The target is a bacterial GIY-YIG domain-containing protein, and the sequence shown may be a single domain of it. Its site centers on a helix that mixes charged and nonpolar side chains, with a neighboring patch that offers hydrogen bonds and positive charge.

Target sequence: MDDCARAGEAADGSAHGAALSEWSLYVLETAQGRLYTGISTDVARRLSEHEGGKRGARALRGKGPLTLCYQQVVGDRSRALKLEYRVKQLSVAAKRRLIAGELALDSLLGES

Starting binder, a helical minibinder of 64 residues: SEEFEEMLEAIEIIVELYKEFGISLEDLTEFYEDRVEDADFDPKEVAELDAYFEKLVREAEKQQ

A model of the two together, with the target as the first chain:
């Protein structure tokens, strides 16, 4: 009964043969307390780019240290972009609820 | 470039937001421009991306 035993992981790059990657949505907090929403196929690499300045988002330049507050695998790029838009439109309070696990990310694409 | 091609594909998805969520063109454009600005393309590439974005928005409006 091991969490690492989720057998579905075998569906990574070999399922479709295209340049398909799984996308994650993440939220960072700057040293000034502002929240930044992004998507990436490799959040650890993207965070390093943001901390390094040149390859990271211009909005985050000089805003370090950055804290990763939220990360969730969300699926393909289309779904990730739609979720990114929806999360960016949330009030700060609603973003804090998302971070705290009090707001479900999937609820933002529809009332299902 | 690979980043440029990826942005072209992203624009298609972004314009789907316009059609699917019924957001204002102003909000859509701001979302698009923030992404292009964050990617730091050169001015010629930005002009090409802007033209494609405007083209797809125009096409989406005709389908209203």
């Amino acid at each position: 009964m091991d969490d690492c035993a989720r057998a579905g992981e075998a569906a990574d790059g070999s399922a479709h043969g295209a340049a398909l990657s799984e996308w994650s949505l993440y939220v960072l907090e700057t040293a000034q307390g502002r929240l930044y929403t992004g998507i990436s196929t490799d959040v650890a690499r993207r965070l390093s780019e943001h901390e390094g300045g040149k390859r990271g988002a211009r909005a985050l330049r000089g805003k370090g240290p950055l804290t990763l507050c939220y990360q969730q695998v969300v699926g393909d790029r289309s779904r990730a972009l739609k979720l990114e838009y929806r999360v960016k439109q949330l009030s700060v309070a609603a973003k804090r609820r998302l971070i705290a696990g009090e707001l479900a990310l999937d609820s933002l694409l529809g009332e299902s | 470039s690979e980043e440029f091609e990826e942005m072209l594909e992203a624009i298609e998805i972004i314009v789907e937001l316009y059609k699917e969520f019924g957001i204002s063109l102003e909000d859509l454009t701001e979302f698009y421009e923030d992404r292009v600005e964050d990617a730091d393309f050169d001015p010629k590439e930005v002009a090409e991306l802007d033209a494609y974005f405007e083209k797809l928005v125009r096409e989406a409006e005709k389908q209203q």

The binder's first helix lies along target Arg77, Ser78, Leu81, Lys82, Tyr85 and Arg86. Its second helix reaches from target Glu84 and Lys88 toward Tyr36 and Ala57. All structures and binding outcomes here are computer predictions, with nothing measured.

## Round 1: A10E/L17W

Q: Is A10E/L17W a help, a hindrance, or neither for predicted binding?

A: Neither, really. In the binder's first helix, Glu10 rests against target Arg77 and Leu81, which alanine only grazed. Binder Trp17 keeps leucine's contacts with target Lys82 and Tyr85 and adds Leu81. However, binder Glu20 loses its salt bridge to target Lys82, which may offset the extra packing. The starting design remains the running best.

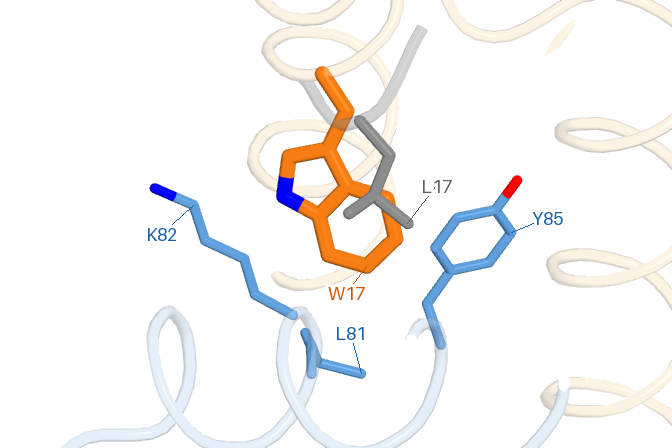
L17W beside target Leu81, Lys82 and Tyr85, with the old side chain gray, the new one orange and target residues blue. In every panel, a dashed line is a polar contact in that particular model; the discussion ignores those that don't recur across predictions.

## Round 2: I13L

Q: If I13L is made, would you expect a stronger or weaker binder?

A: Neither; the prediction is comparable to before. Leucine at this first-helix position touches target Arg77, Ser78 and Leu81, just as isoleucine does. The patch seems to accept either shape of nonpolar side chain. The edit is not kept.

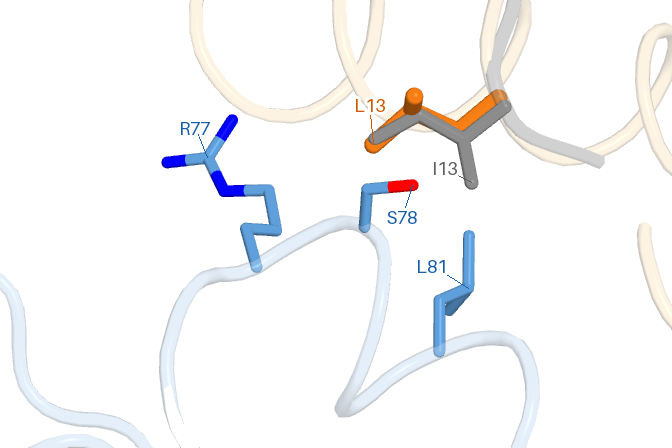
I13L with target Arg77, Ser78 and Leu81.

## Round 3: L17I/F21M

Q: Does L17I/F21M strengthen the binder's modelled hold on the target?

A: Yes, predicted binding strengthens greatly. In the first helix, binder Ile17 keeps target Lys82 and trades Tyr85 for Leu81. Binder Met21 retains phenylalanine's contacts with target Lys82 and Arg86, adds Tyr85, and forms a backbone hydrogen bond to Arg86.

Elsewhere, binder Ile14 meets target Leu81, and binder Asp38 bonds to the backbone of target Ala59. Binder Phe31 and Arg35 leave target Lys88 and Leu81, respectively. Flexible methionine may let the helices settle together better than a rigid ring does, but neither edit can be credited alone. Both are carried forward in the new running best.

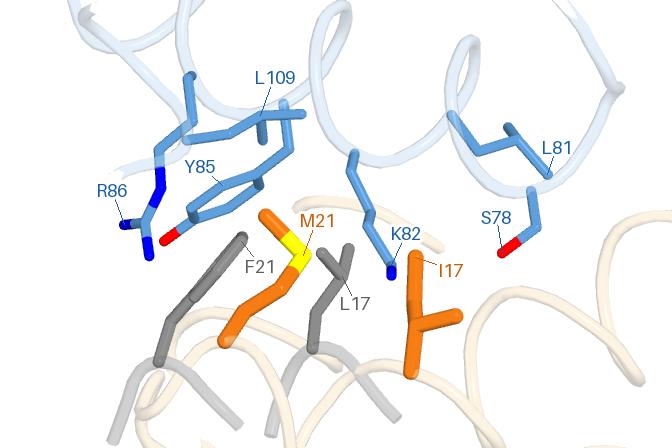
L17I/F21M among target Ser78, Leu81, Lys82, Tyr85, Arg86 and Leu109.

## Round 4: D27Y/D38M

Q: If the running best acquires D27Y/D38M, which way does predicted binding move?

A: Downward, most likely, and a long way. Both edits sit in the second helix. Beforehand, binder Asp27 only brushes target Tyr85, while binder Asp38 rests on target Ala57 and hydrogen-bonds to Tyr36 and the backbones of Arg58 and Ala59. The variant cannot be placed reliably, so its contacts are unknown. Methionine lacks aspartate's hydrogen-bonding carboxylate, a plausible cause, though the bulky tyrosine may contribute. Both edits are dropped.

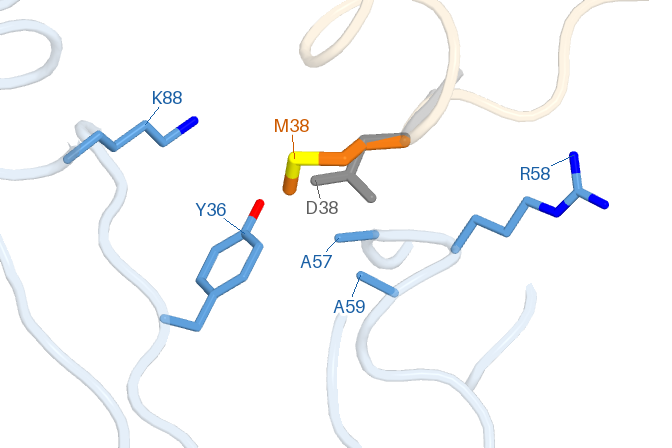
D38M, laid onto the earlier design's pose, near target Tyr36, Ala57, Arg58, Ala59 and Lys88.

## Round 5: A39E

Q: Does A39E weaken or strengthen computed binding?

A: It weakens it, by prediction. Binder Ala39, in the second helix, has no lasting target contact, whereas glutamate forms a salt bridge with target Arg46. Meanwhile, the hydrogen bonds from binder Met21 to target Arg86 and from binder Asp38 to target Ala59 disappear. The new pairing may tug the binder away from a better fit. Alanine stays.

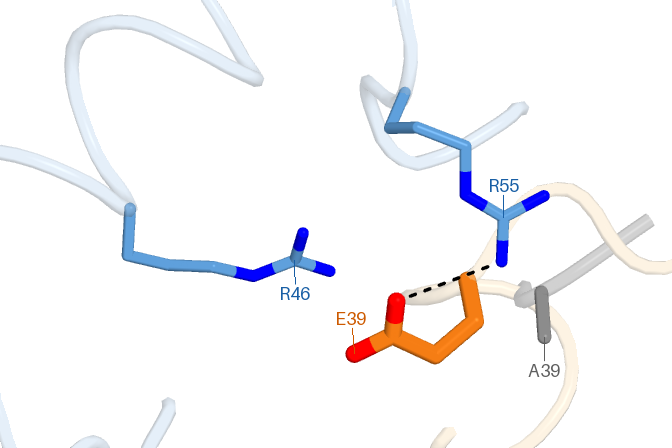
A39E with target Arg46 and Arg55.

## Round 6: E37Q

Q: With E37Q, is the binder predicted to become less sticky toward the target?

A: Yes, less sticky in the model. Glutamate and glutamine at this second-helix position both just skim target Arg58. Binder Ile14 leaves target Leu81, and binder Met21 loses its bond to target Arg86. Binder Arg35 now touches target Leu81 but sits near the like-charged Arg77. Removing a negative charge beside a positive surface may matter, though the local contact explains little. The edit is discarded.

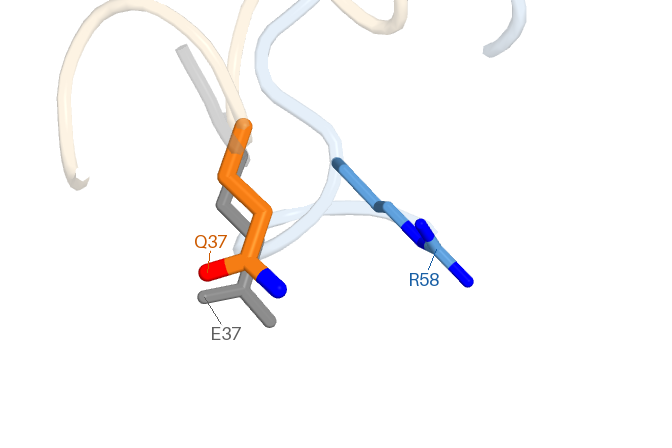
E37Q next to target Arg58.

## Round 7: E9S/E20Q

Q: What is your verdict on E9S/E20Q: a help, a hindrance, or neither?

A: A large hindrance to predicted binding. In the first helix, binder Glu9 pairs with target Arg77, and binder Glu20 with target Lys82. Their neutral replacements hardly reach those partners. Also lost are a salt bridge from binder Glu3 to target Arg55 and the bond from binder Met21 to target Arg86. Reduced charge pairing is the likely cost, but each edit's share is unknown. Neither is kept.

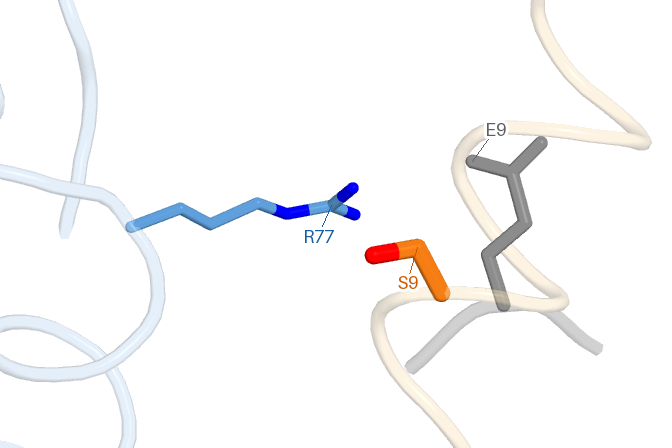
E9S beside target Arg77.

## Round 8: F31I

Q: If F31I is made, would you predict a stronger or weaker binder?

A: Much weaker, as computed. Binder Phe31, in the second helix, lies against target Glu84 and Tyr85. The isoleucine variant yields no trustworthy arrangement on the target, so new contacts cannot be read. A smaller, branched side chain probably cannot replace the ring's broad surface. Phenylalanine stays.

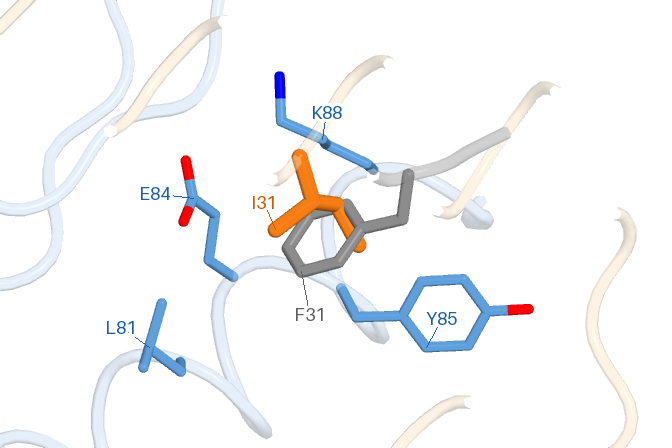
F31I with target Leu81, Glu84, Tyr85 and Lys88.

## Round 9: I23M

Q: Does I23M strengthen the binder's predicted grip?

A: Yes, modelled binding strengthens by a wide margin. Binder position 23 lies in the loop between the first two helices, and both isoleucine and methionine press against target Tyr85. The unchanged partner does not explain the gain. Perhaps the longer, more flexible, sulfur-containing chain fits the aromatic ring more closely. I23M joins L17I/F21M in the running best.

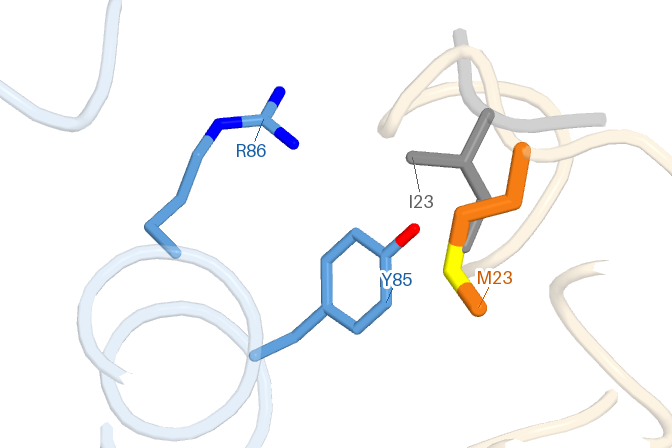
I23M near target Tyr85 and Arg86.

## Round 10: E9K

Q: Suppose the running best acquires E9K: where is binding expected to go?

A: Probably nowhere; the prediction stays about flat. Binder Glu9's salt bridge to target Arg77 is lost, and lysine makes only glancing contact. Binder Glu6, a helical turn away, forms a bridge to that arginine instead, which may explain why a charge reversal is tolerated. The running best is unchanged.

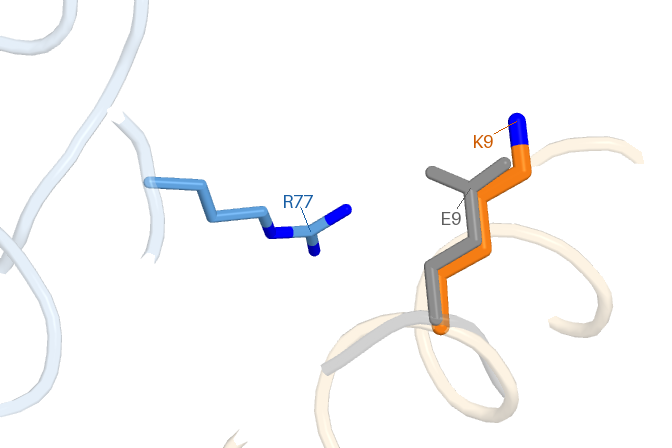
E9K next to target Arg77.

## Round 11: A10T

Q: Does A10T weaken or strengthen modelled binding?

A: It sharply weakens predicted binding. Binder Ala10 grazes target Arg77 and Leu81, while threonine sits against Leu81. Binder Phe31 and Arg35 also gain that leucine, and Phe31 reaches target Lys88. Yet binder Met21 loses its hydrogen bond to target Arg86, and binder Asp38 loses those to target Arg58 and Ala59.

The larger glutamate was tolerated here alongside L17W, so size alone seems an unlikely cause. Threonine branches close to the backbone, which may strain the helix or its seating. The edit is dropped.

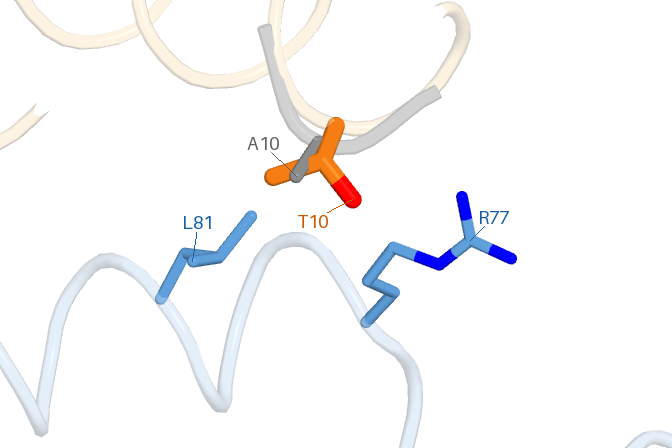
A10T with target Arg77 and Leu81.

## Round 12: F31I

Q: With I23M now present, does F31I make the binder less sticky in the model?

A: Yes, it is predicted to be far less sticky. Binder Phe31 now rests on target Tyr85; isoleucine touches Glu84, Tyr85 and Lys88, but the whole binder moves. Binder Ala10 meets target Arg77, and binder Glu30 and Asp34 form salt bridges with target Lys88 and Arg46, respectively.

In exchange, binder Ile13 leaves target Arg77, binder Glu20 loses its bridge to target Lys82, and binder Met21 loses its bond to target Arg86. The ring seems to help position the binder in a way the new contacts cannot replace. Phenylalanine stays again.

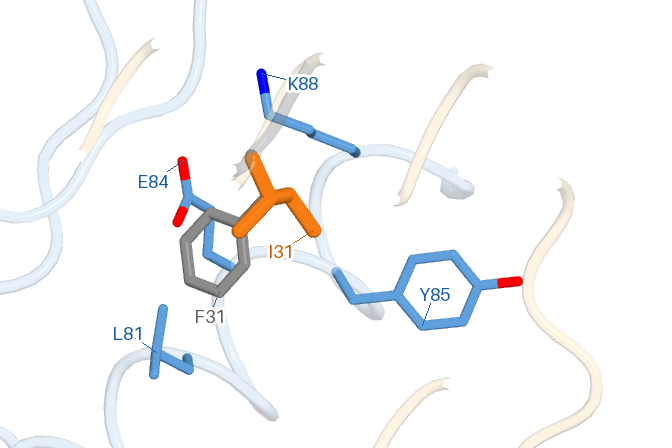
F31I near target Leu81, Glu84, Tyr85 and Lys88, with the old binder laid onto the new pose.

## Round 13: E37D/K62A

Q: Would you judge E37D/K62A a help, a hindrance, or neither?

A: A major hindrance, by prediction. Binder Asp37, like glutamate, only brushes target Arg58, and binder position 62, in the third helix, has no stable target contact either way. Still, the bonds from binder Met21 to target Arg86 and from binder Asp38 to target Ala59 vanish. Contacts at the edited positions do not explain this; aspartate's lower preference for helices is one possibility. Neither edit is kept.

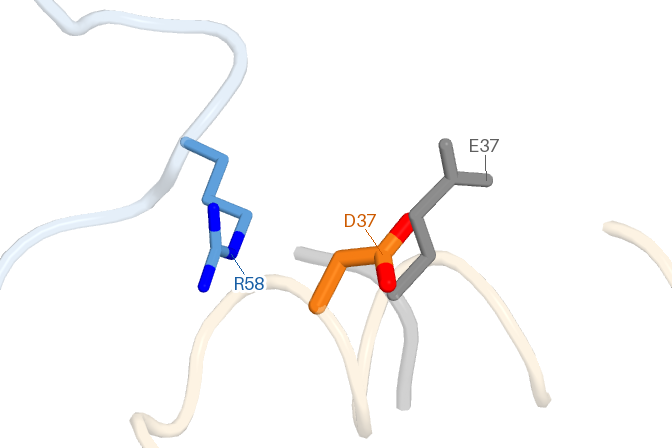
E37D beside target Arg58.

## Round 14: I13V/D50N

Q: Would you expect I13V/D50N to give a stronger or weaker binder?

A: Neither; computed binding is much as before. The shorter binder Val13 keeps target Ser78 and Leu81 but gives up Arg77, and binder Glu6 loses its backbone hydrogen bond to that arginine. Binder position 50, in the third helix, has no lasting target contact before or after. A smaller nonpolar residue appears sufficient at position 13, but the running best stands.

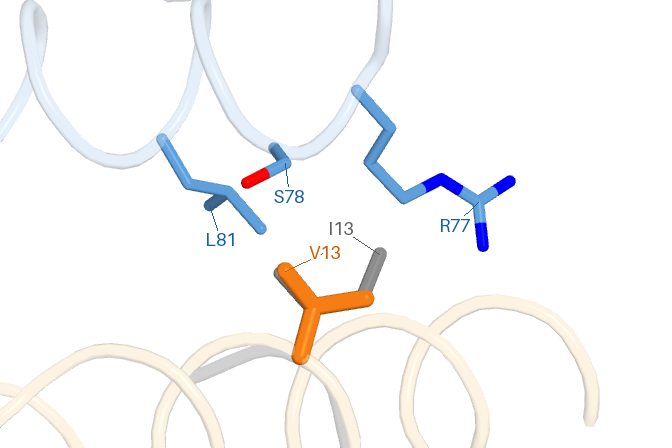
I13V with target Arg77, Ser78 and Leu81.

## Round 15: F4L/D38G

Q: Does F4L/D38G strengthen the computed hold on the target?

A: No, predicted binding gets far weaker. Binder position 4, in the first helix, has no consistent target contact with either residue. Binder Gly38 loses aspartate's network with target Tyr36 and Ala57 through Ala59, and merely skims Arg46, Glu49 and Arg55.

The binder shifts, bringing its Phe31 onto target Lys88. Its Glu9, Met21 and Asp40 lose their polar links to target Arg77, Arg86 and Arg61, respectively. As in round 4, removing binder Asp38 is the likely cause, although F4L could disturb the binder's own fold. Both edits are dropped.

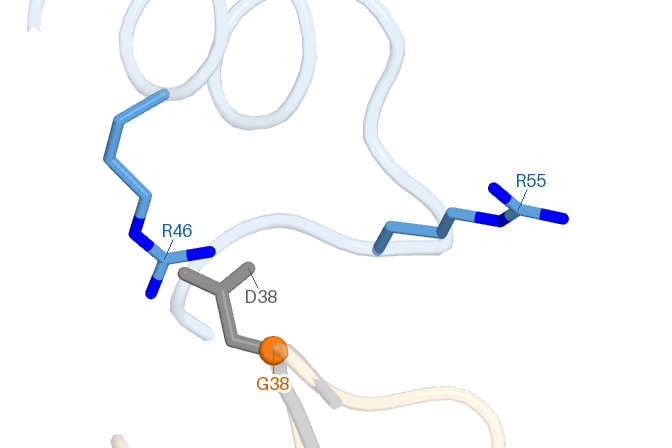
D38G near target Arg46 and Arg55, with the old binder laid onto the new pose.

## Round 16: E6Y/I13Q

Q: If the running best takes on E6Y/I13Q, which direction does predicted binding move?

A: Steeply downward, most likely. Binder Tyr6 touches target Trp23 in place of glutamate's backbone hydrogen bond to Arg77. Binder Gln13 keeps target Arg77 but loses Ser78 and Leu81, and binder Asp38 loses its bond to target Ala59. Since leucine and valine were tolerated at position 13, a polar amide may suit this patch poorly, though E6Y could share the blame. Neither edit is kept.

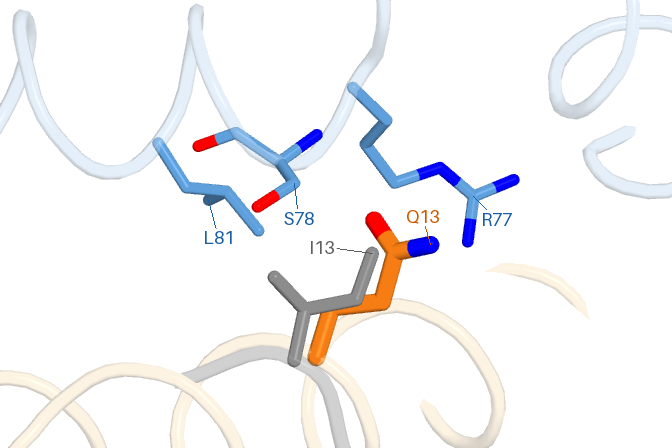
I13Q with target Arg77, Ser78 and Leu81.

## What the predictions favor

The overall best is the round 9 design, carrying L17I/F21M/I23M. It is predicted to bind far better than the start, and its interface is modelled with confidence.

Final binder: SEEFEEMLEAIEIIVEIYKEMGMSLEDLTEFYEDRVEDADFDPKEVAELDAYFEKLVREAEKQQ

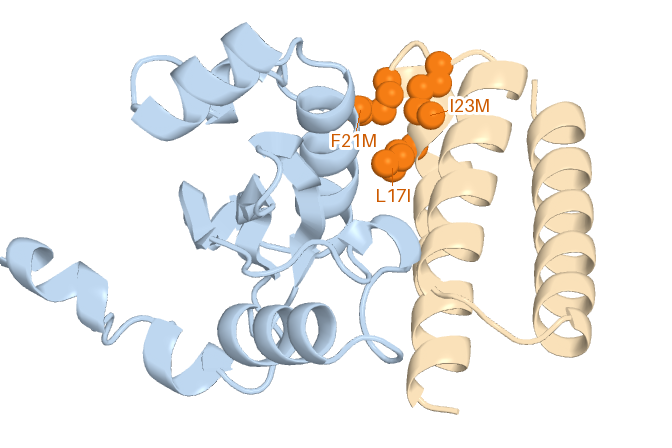
The whole final complex, with the target pale blue, the binder pale orange and side chains that differ from the start as orange spheres.

The predictions favor a nonpolar binder face along the target helix. Binder Ile13, Ile14 and Ile17 gather around target Leu81, and position 13 also accepts leucine or valine. Binder Met21, Met23 and Phe31 meet target Tyr85. Methionine at 23 is favored on its own, Ile17 and Met21 as a pair, and phenylalanine over isoleucine at 31.

Around that face, they favor complementary polar groups. Binder Asp38 hydrogen-bonds to target Tyr36 and the backbone of Arg58 and Ala59. Salt bridges join binder Glu20 to target Lys82, binder Arg35 to target Glu84, and binder Asp40 to target Arg58 and Arg61. Either binder Glu9 or Glu6 appears able to pair with target Arg77.

The predictions argue against threonine at binder position 10, glutamate at 39, replacing Glu37, and neutralizing Glu9 and Glu20 together. Paired edits also suggest avoiding glutamine at 13 and any loss of Asp38. Added contacts are not favored when they cost the hydrogen bonds made by binder Met21 and Asp38.